# Tuning a minibinder against a viral FkbM domain

Binding a surface that mixes greasy side chains, charges and backbone polar groups poses a chemical problem: the binder must cover the grease while compensating polar groups for the water they lose. Here that surface belongs to a methyltransferase FkbM domain-containing protein from a viral metagenome. All structures and binding effects below are computed, not measured.

Target: MLIPMIFSTFPECIPEKGILHVGAHMCEERALYNSINVGDNDILWIEAICETVTYVKTVNDNINIIQSVITDKDDENINFMITNNTESSSIFNFGTHAIEHPQIFEIERRQLKSITLNTLFERNNISYDRYDFIKIDIQGAELKALKGAVCILPYIKAIYTQVNVNMLYEGTGLMTELDEYLATFNFKRVMTIMTQHGNGESLYIKNYDKNGPIAGNFIDINEESLPVVNYSPTNGPPPEVTS

Starting binder, 69 residues: TNEGLKKFLLSEVKLGKENATTEKSKKRVEEFEKEVNDYIASDADDVSFVVLYDSDGDFAAFIITDESR

This is the structural model for those sequences.
């Protein structure tokens, strides 16, 4: 959705090693990542719903996807909620999401074991420095996932993540909490889109102390109000922005 | 409801005022505040805001996205 804008505005964020994508859904961003020279072998996709993982592997050659429920603890029993649109599935129950999107509802509860990103990397023999960009959208569990990634975060240069100022899901780590936690790894929030539902996406950049090519050049709009930008949604909401 | 967006925007205006260090960034925060207040008064639907910060952490720009317009 906004990924091309991110890389044009902050080209220092373009992945050089690869992308860790937590909350893959149908891997809708694959073509976009390929367009910025991130090949399939340099993307690790993680998805909690095994049927989705199986389907993605069936319809795509050469896709590196792992089924896992990512949290801040290993081997915790999770009563995972599956929704009718699958994209809104979560480790949490609905909070305000039930009011904002009454057409989306729970269809199944599934007992799953959690894993941290640290442990997932170790068990799959993946070096902690394999990827330098994280994309994350797991419907309220983003802070938990990042807390379980302490060994990986030192090698990450940018994080593009769903953020929330409302608890669309009960237990959601809010944007202020993400800001505080990621600041301990020298990440700064440099771009945010926020929707009327109180969820959005934010870009965090580590050690952001440069005039990149240049937020100023894209945003130095002579005396006019900032432009109204219309963008087309994908076929359904992006995995990282649920409604 | 758009209460989450309103809350976010008011917080970003406050942060922009606290953190703006240059006359350019201060002027941009004033323009942003005006647009936020106009949005709140209009209570428009299907609106999103993109907020940007420069390398110094100063407020740099915003973009309004509105598919209904």
């Amino acid at each position: 959705m906004l990924i091309p804008m991110i890389f044009s505005t902050f080209p220092e964020c373009i992945p050089e090693k690869g992308i860790l994508h937590v909350g893959a859904h149908m891997c809708e961003e694959r073509a976009l990542y390929n367009s910025i020279n991130v090949g399939d072998n340099d993307i690790l996709w993680i998805e909690a719903i095994c049927e989705t993982v199986t389907y993605v592997k069936t319809v795509n050659d050469n896709i590196n996807i792992i089924q896992s429920v990512i949290t801040d603890k290993d081997d915790e029993n999770i009563n995972f909620m599956i929704t009718n649109n699958t994209e809104s599935s979560s480790i949490f129950n609905f909070g305000t999401h039930a009011i904002e999107h009454p057409q989306i509802f729970e269809i199944e509860r599934r007992q799953l074991k959690s894993i941290t990103l640290n442990t997932l990397f170790e068990r799959n023999n993946i070096s902690y420095d394999r990827y330098d960009f994280i994309k994350i959208d797991i419907q309220g569990a983003e802070l938990k996932a990042l807390k379980g990634a302490v060994c990986i975060l030192p090698y990450i240069k940018a994080i593009y993540t769903q953020v929330n100022v409302n608890m669309l899901y009960e237990g959601t780590g809010l944007m202020t909490e993400l800001d505080e936690y990621l600041a301990t790894f020298n990440f700064k929030r440099v771009m945010t889109i926020m929707t009327q539902h109180g969820n959005g996406e934010s870009l965090y950049i580590k050690n952001y102390d440069k005039n990149g090519p240049i937020a100023g050049n894209f945003i130095d709009i002579n005396e006019e109000s900032l432009p109204v930008v219309n963008y087309s949604p994908t076929n359904g909401p992006p995995p990282e922005v649920t409604s | 409801t758009n209460e989450g967006l309103k809350k976010f925007l008011l917080s970003e205006v406050k942060l922009g005022k606290e953190n703006a260090t240059t006359e350019k960034s201060k002027k941009r925060v004033e323009e942003f505040e005006k647009e936020v207040n106009d949005y709140i008064a209009s209570d428009a639907d299907d609106v999103s805001f993109v907020v940007l910060y420069d390398s110094d952490g100063d407020f740099a720009a915003f973009i309004i996205t509105d598919e209904s317009r």

Each candidate adds mutations to the template, the best binder so far, and is compared with it. Mutations come in pairs, so neither can be judged alone.

## E12→R/L52→Q

Binder E12, in the first helix, forms a salt bridge with target R189. Loop residue L52 rests against target M5, F10 and M191. Does E12→R/L52→Q weaken or strengthen the grip?

Prediction: It weakens it greatly, and the template stays. No reliable pose emerges. Arginine facing arginine could repel, and glutamine may suit the greasy patch poorly.

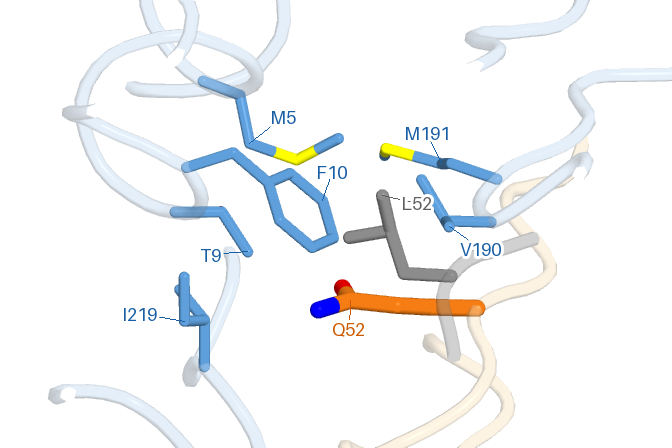
L52→Q near target M5, F10 and M191, with the old side chain gray, the new one orange and target residues blue. Throughout, dashed lines are the polar contacts of just the one model drawn; the text follows the consensus of the predictions, so the two can differ.

## L52→R/F62→H

Binder L52 lies on that same patch, while F62, in the second strand, grazes target L226. What is the likely effect of L52→R/F62→H?

Prediction: Likely a loss in binding, so the template stands. The complex is too uncertain to read, though a charge among nonpolar side chains could be costly.

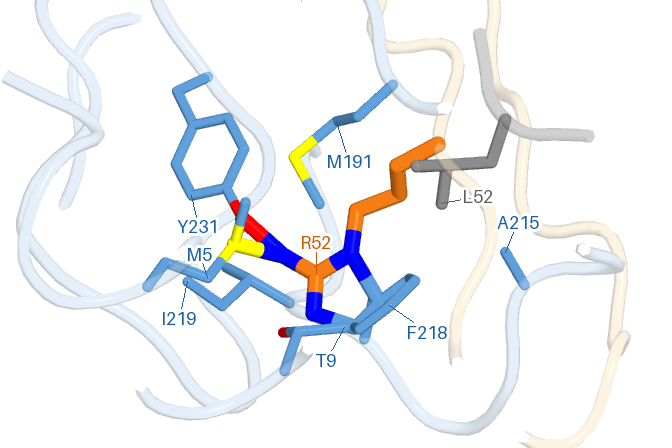
L52→R near target M5, M191 and F218.

## S48→N/L52→V

Binder S48, in the first strand, sits against target I193, and L52 against M5, F10 and M191. Is S48→N/L52→V predicted to be the better binder?

Prediction: No, it is predicted worse and is dropped. In a shifted pose, N48 meets target T195, V52 keeps only M191, and binder F62 reaches target I221. Losing the packing on I193 may contribute.

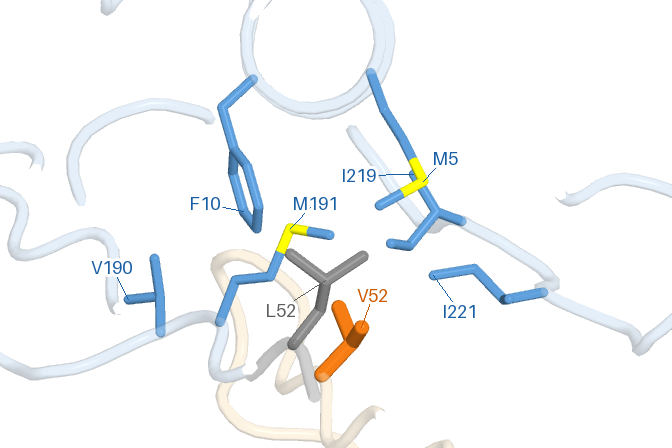
L52→V near target M5, F10 and M191.

## G4→L/A60→H

Binder G4, in the first helix, skims target V165, N166, Q196 and G198. A60, in the second strand, has no lasting contact. How would binding shift with G4→L/A60→H?

Prediction: It would likely weaken, leaving the template unchanged. No dependable pose is found. Leucine may need more room than the helix has here.

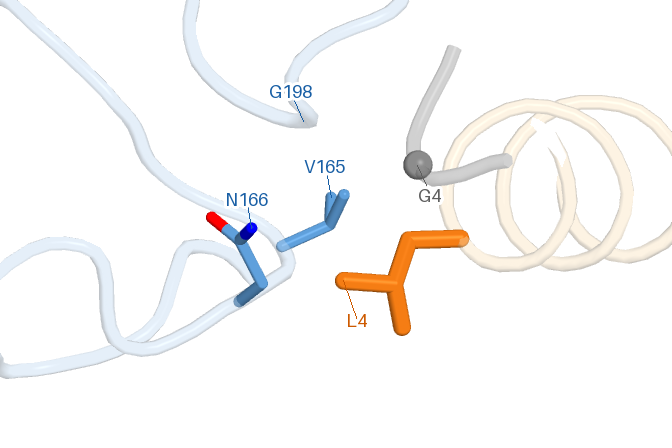
G4→L near target V165, N166 and G198.

## N2→D/S55→K

In the binder's loops, N2 brushes target Q196, while S55 lies against target Y208 and K210 and hydrogen-bonds to the K210 backbone. Does N2→D/S55→K loosen or tighten the grip?

Prediction: It tightens it greatly, and this candidate becomes the template. The pose shifts: D2 rests on target Q196, while K55 keeps Y208 and makes a backbone hydrogen bond to target K188. Binder Y39 and the A44 backbone gain hydrogen bonds to Q196. Neither new charge forms a salt bridge, so better seating may explain the gain.

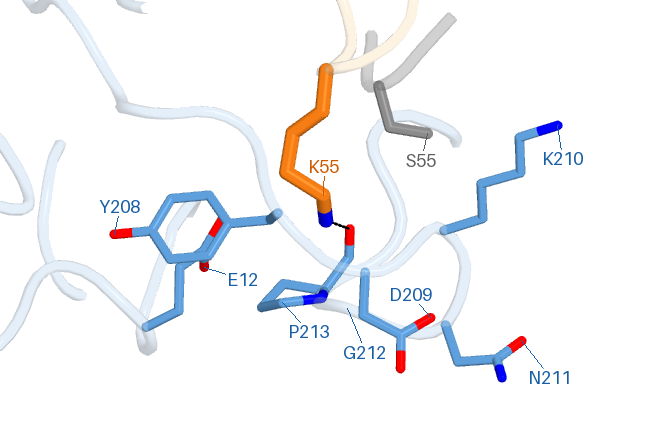
S55→K near target E12, Y208, D209 and K210.

## F49→E/K55→E

Binder F49, in the first strand, pairs its backbone with target M194. K55 contacts target K188 and Y208. What effect should F49→E/K55→E have?

Prediction: Likely a large loss in binding, so both mutations are discarded. The candidate finds no convincing pose. Glutamate forms strands less readily than phenylalanine and might unsettle the pairing, though the charge reversal at 55 could also matter.

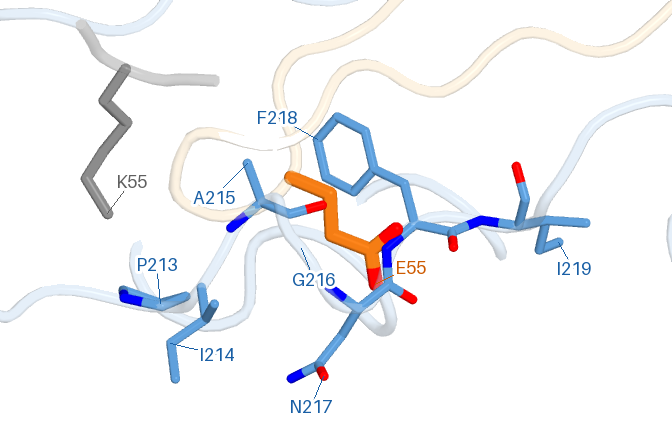
K55→E, with the variant laid onto the earlier pose, near target P213, I214 and F218.

## D45→N/F62→N

Binder loop residue D45 just reaches target Q196, and F62 just reaches target N222. Is D45→N/F62→N expected to bind better?

Prediction: No, far worse, and the template holds. The pose is different, with neither asparagine in steady contact. Such faint original contacts explain little, but removing an aromatic ring might disturb the binder's fold.

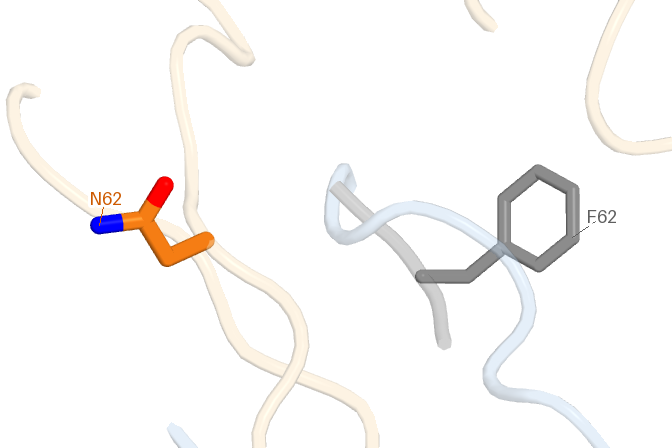
F62→N, with the old binder laid onto the new pose and no target residue close enough to draw.

## D54→S/R69→Q

Binder loop residue D54 lightly touches target V190, and the terminal R69 has no steady partner. How would binding respond to D54→S/R69→Q?

Prediction: It would likely weaken sharply, so the template remains. The binder shifts, S54 grazes target Y208, P213 and I214, and Q69 stays unengaged. These contacts do not account for the loss.

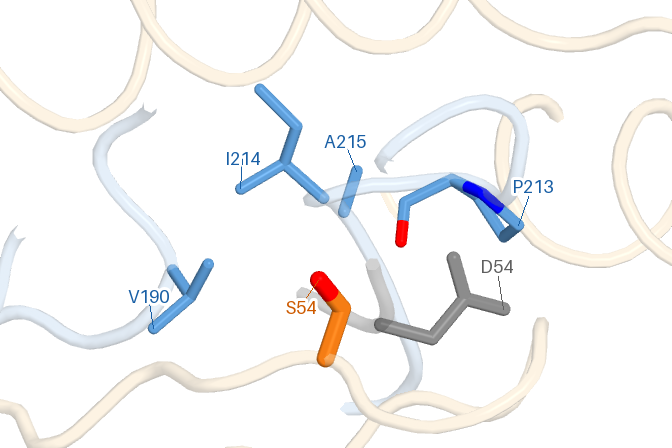
D54→S near target V190, P213 and I214.

## D54→A/F62→Y

Binder D54 and F62 make only glancing contact, with target V190 and N222 respectively. Does D54→A/F62→Y weaken or strengthen the hold?

Prediction: It weakens it greatly and is set aside. A54 pairs its backbone with target V190 and Y62 meets target I221. But the pose shifts, parting binder D2 and Y39 from target Q196 and binder L5 from target T195. Both candidates lacking D54 fare badly, hinting that the aspartate helps shape its loop.

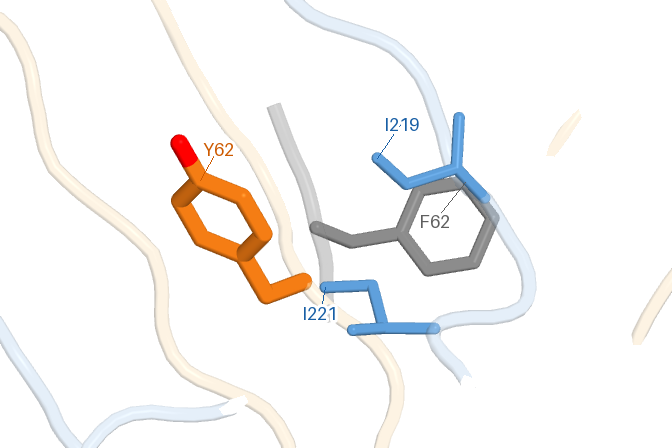
F62→Y near target I219 and I221.

## L5→V/L52→G

Binder L5, in the first helix, lies against target M194, T195 and Q196. L52 now contacts target M5, M191 and F218. What is the likely effect of L5→V/L52→G?

Prediction: Likely a gain in binding, making this the template. V5 keeps only target Q196, and G52 skims V190 and M191. As the pose shifts, binder D2 and Y39 lose their Q196 contacts, but the G4 backbone bonds to target N166 and the V47 backbone to Q196.

Smaller side chains may let the backbones settle together. Glutamine, arginine and valine at 52 all appear in weaker candidates, so glycine's flexibility may matter, although the partner mutations and templates differ.

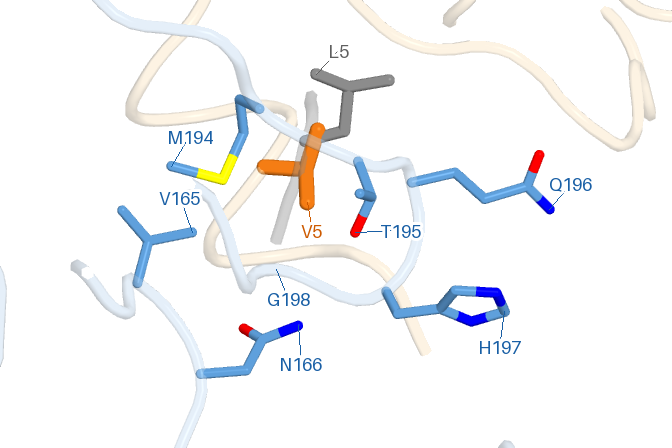
L5→V near target M194, T195 and Q196.

## D46→N/S48→I

Binder loop residue D46 makes a backbone hydrogen bond to target Q196, and S48 now only brushes target I193, M194 and T195. Is D46→N/S48→I predicted to be the better binder?

Prediction: Yes, it is predicted better and becomes the template. N46 keeps the bond, and I48 settles on target I193. In the shifted pose, binder Y39 regains its Q196 hydrogen bond, V47 packs against Q196 and F49 against M194, while F62 leaves target M5. Isoleucine is nonpolar and favors strands, which plausibly suits this spot.

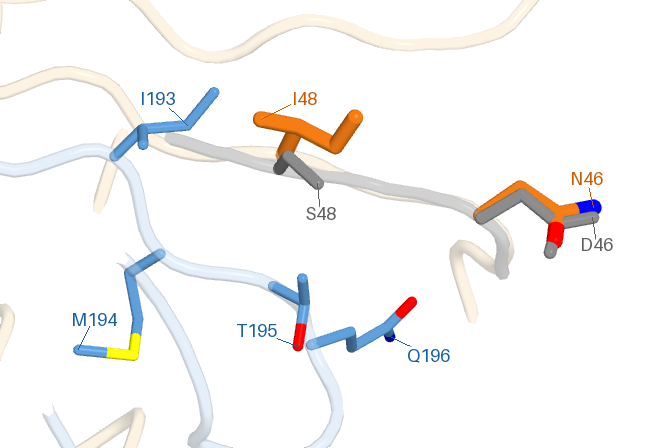
D46→N/S48→I near target I193, M194, T195 and Q196.

## T1→K/R28→G

Binder T1 makes a backbone hydrogen bond to target N166. R28, in the second helix, has no regular partner. How would binding shift with T1→K/R28→G?

Prediction: It would likely weaken sharply, so the template is kept. Neither new residue engages the target. As the binder moves, G4 loses target N166 and Y39 loses Q196, while binder D2 and D45 bond to them instead. Glycine may destabilize the helix.

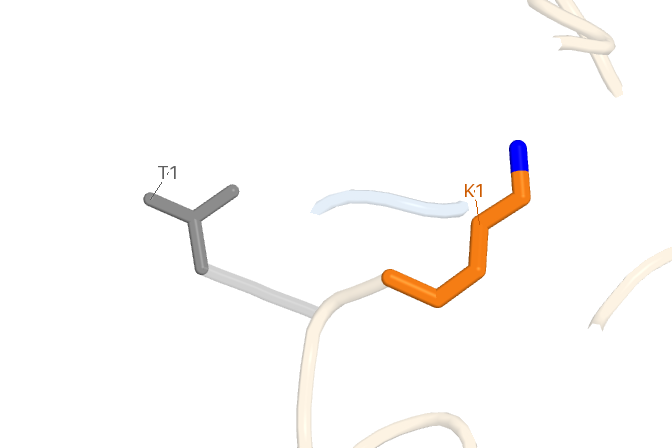
T1→K, with the old binder laid onto the new pose and no target residue within drawing range.

## I48→T/G57→E

Binder I48 rests on target I193, and loop residue G57 grazes target Y208 and K210. Does I48→T/G57→E loosen or tighten the grip?

Prediction: It loosens it greatly, and neither mutation is kept. The pose shifts, T48 only skims target I193 and M194, and E57 finds no partner. Threonine retains the branching but offers less nonpolar surface, and the loop may also miss its glycine.

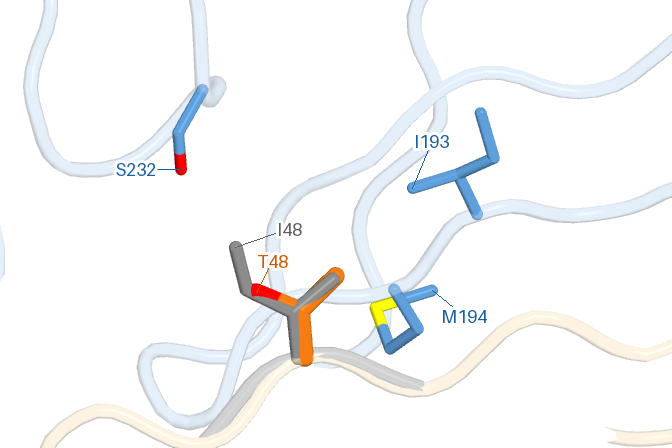
I48→T, with the old binder laid onto the new pose, near target I193 and M194.

## A44→P/Y53→W

In the binder's loops, A44 makes a backbone hydrogen bond to target Q196. Y53 lies against target K188, V190 and Y208, pairing its backbone with V190. What effect should A44→P/Y53→W have?

Prediction: Likely a large loss in binding, so the template stays. Both residues lose their backbone bonds and merely brush the target. The pose shifts, and binder G4 and Y39 lose their contacts, though D2 gains target N166 and I64 gains target L226. Proline cannot donate a backbone hydrogen bond, and tryptophan may be too bulky.

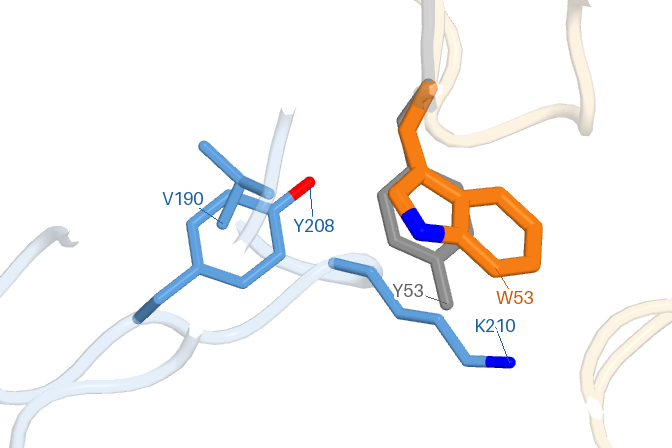
Y53→W, with the old binder laid onto the new pose, near target V190, Y208 and K210.

## F8→Y/I48→L

Binder F8, in the first helix, nestles among target V165, M175, T192 and M194, while I48 covers target I193. Is F8→Y/I48→L expected to bind better?

Prediction: No, it is predicted worse and is dropped. Y8 keeps the same neighbors and L48 touches target I193 and T195. In the shifted pose, binder G4 and Y39 disengage while D45 bonds to target Q196. A hydroxyl may sit poorly in this largely nonpolar pocket, and leucine favors strands less than isoleucine.

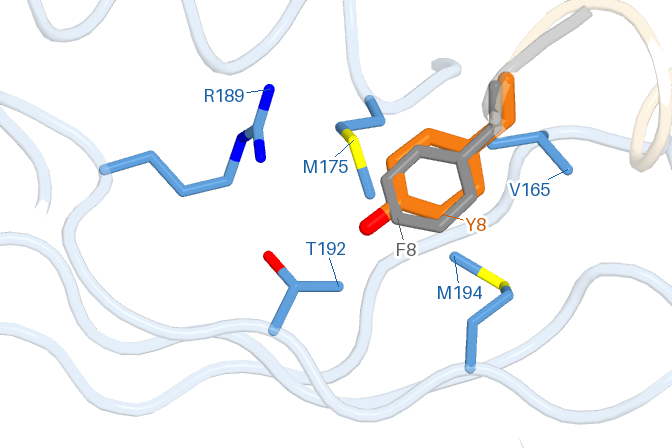
F8→Y, with the old binder laid onto the new pose, near target V165, M175, T192 and M194.

## D2→Q/Y53→W

Binder D2 lightly touches target N166 and Q196, and Y53 spans target K188, V190 and Y208. How would binding respond to D2→Q/Y53→W?

Prediction: It would likely weaken sharply, leaving the template in place. Q2 grazes target Q196, and W53 holds only V190, backbone bond included. The shift costs binder Y39 and V47 their packing on Q196, though D45 bonds to it. Both tryptophan candidates lose close packing on K188 and Y208, suggesting that tyrosine fits better.

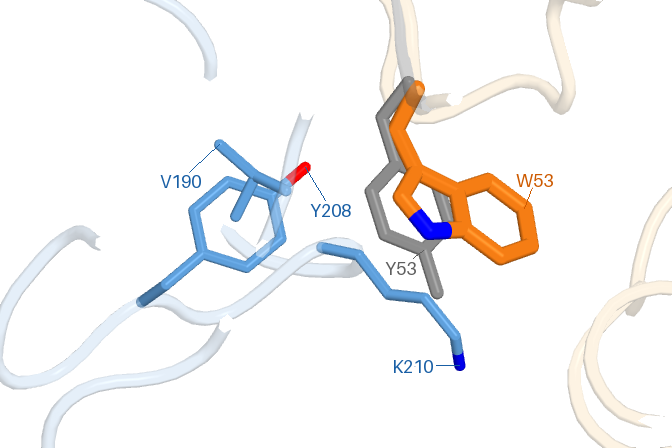
Y53→W, with the old binder laid onto the new pose, beside target V190, Y208 and K210.

## T1→K/F62→Y

Binder T1 bonds through its backbone to target N166, and F62 now has no steady contact. Does T1→K/F62→Y weaken or strengthen the grip?

Prediction: Neither, the grip is essentially unchanged, and the template stays. K1 and Y62 do not engage the target. In a shifted pose, binder D2 and D45 take over from G4 and Y39 at target N166 and Q196, so those contacts seem replaceable. The result also casts suspicion on R28→G and, less directly, D54→A, these mutations' earlier partners.

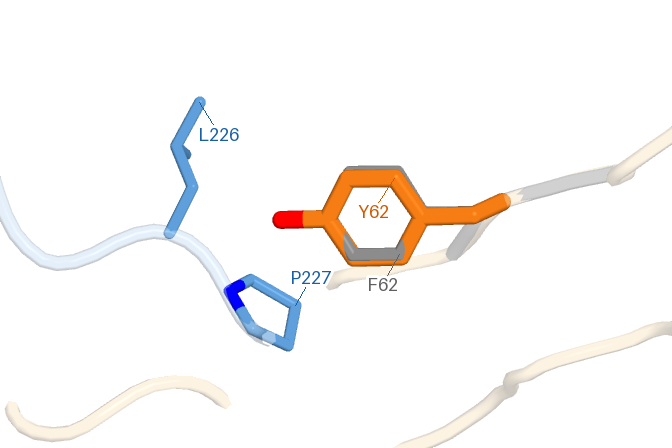
F62→Y, with the old binder laid onto the new pose, near target L226 and P227.

## What the target asks of a binder

The best design carries N2→D/L5→V/D46→N/S48→I/L52→G/S55→K. It is predicted to bind far better than the start, and its modelled interface is confident.

Final binder: TDEGVKKFLLSEVKLGKENATTEKSKKRVEEFEKEVNDYIASDADNVIFVVGYDKDGDFAAFIITDESR

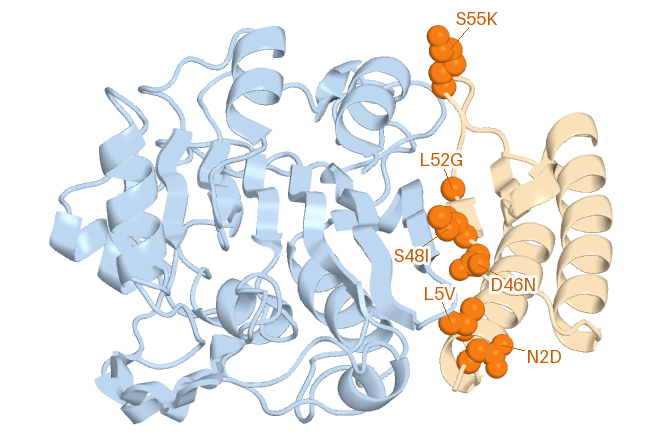
The whole final complex, with the target pale blue, the binder pale orange and side chains that differ from the start as orange spheres.

The predictions favor a binder that extends the target's sheet, pairing the backbones of V47, F49, V51 and Y53 with target Q196, M194, T192 and V190. Along that stretch they favor isoleucine at 48, joining V50 on target I193, and tyrosine at 53 against target K188, V190 and Y208. Glycine at 52 is favored together with valine at 5, and lysine at 55, finally resting on target T9, together with aspartate at 2.

On the first helix, the models favor a small residue at 4 beside target N166, phenylalanine at 8 in the pocket around target M175 and M194, and an acid at 12 facing target R189. Target Q196 draws hydrogen bonds from binder Y39 and the backbone around 44 to 47.

With the caution that every mutation has a partner, the predictions argue against polar side chains at 48, 49 and 52, tryptophan at 53, a positive charge at 12, and removing D54. Proline at 44 and glycine within the second helix also look best avoided.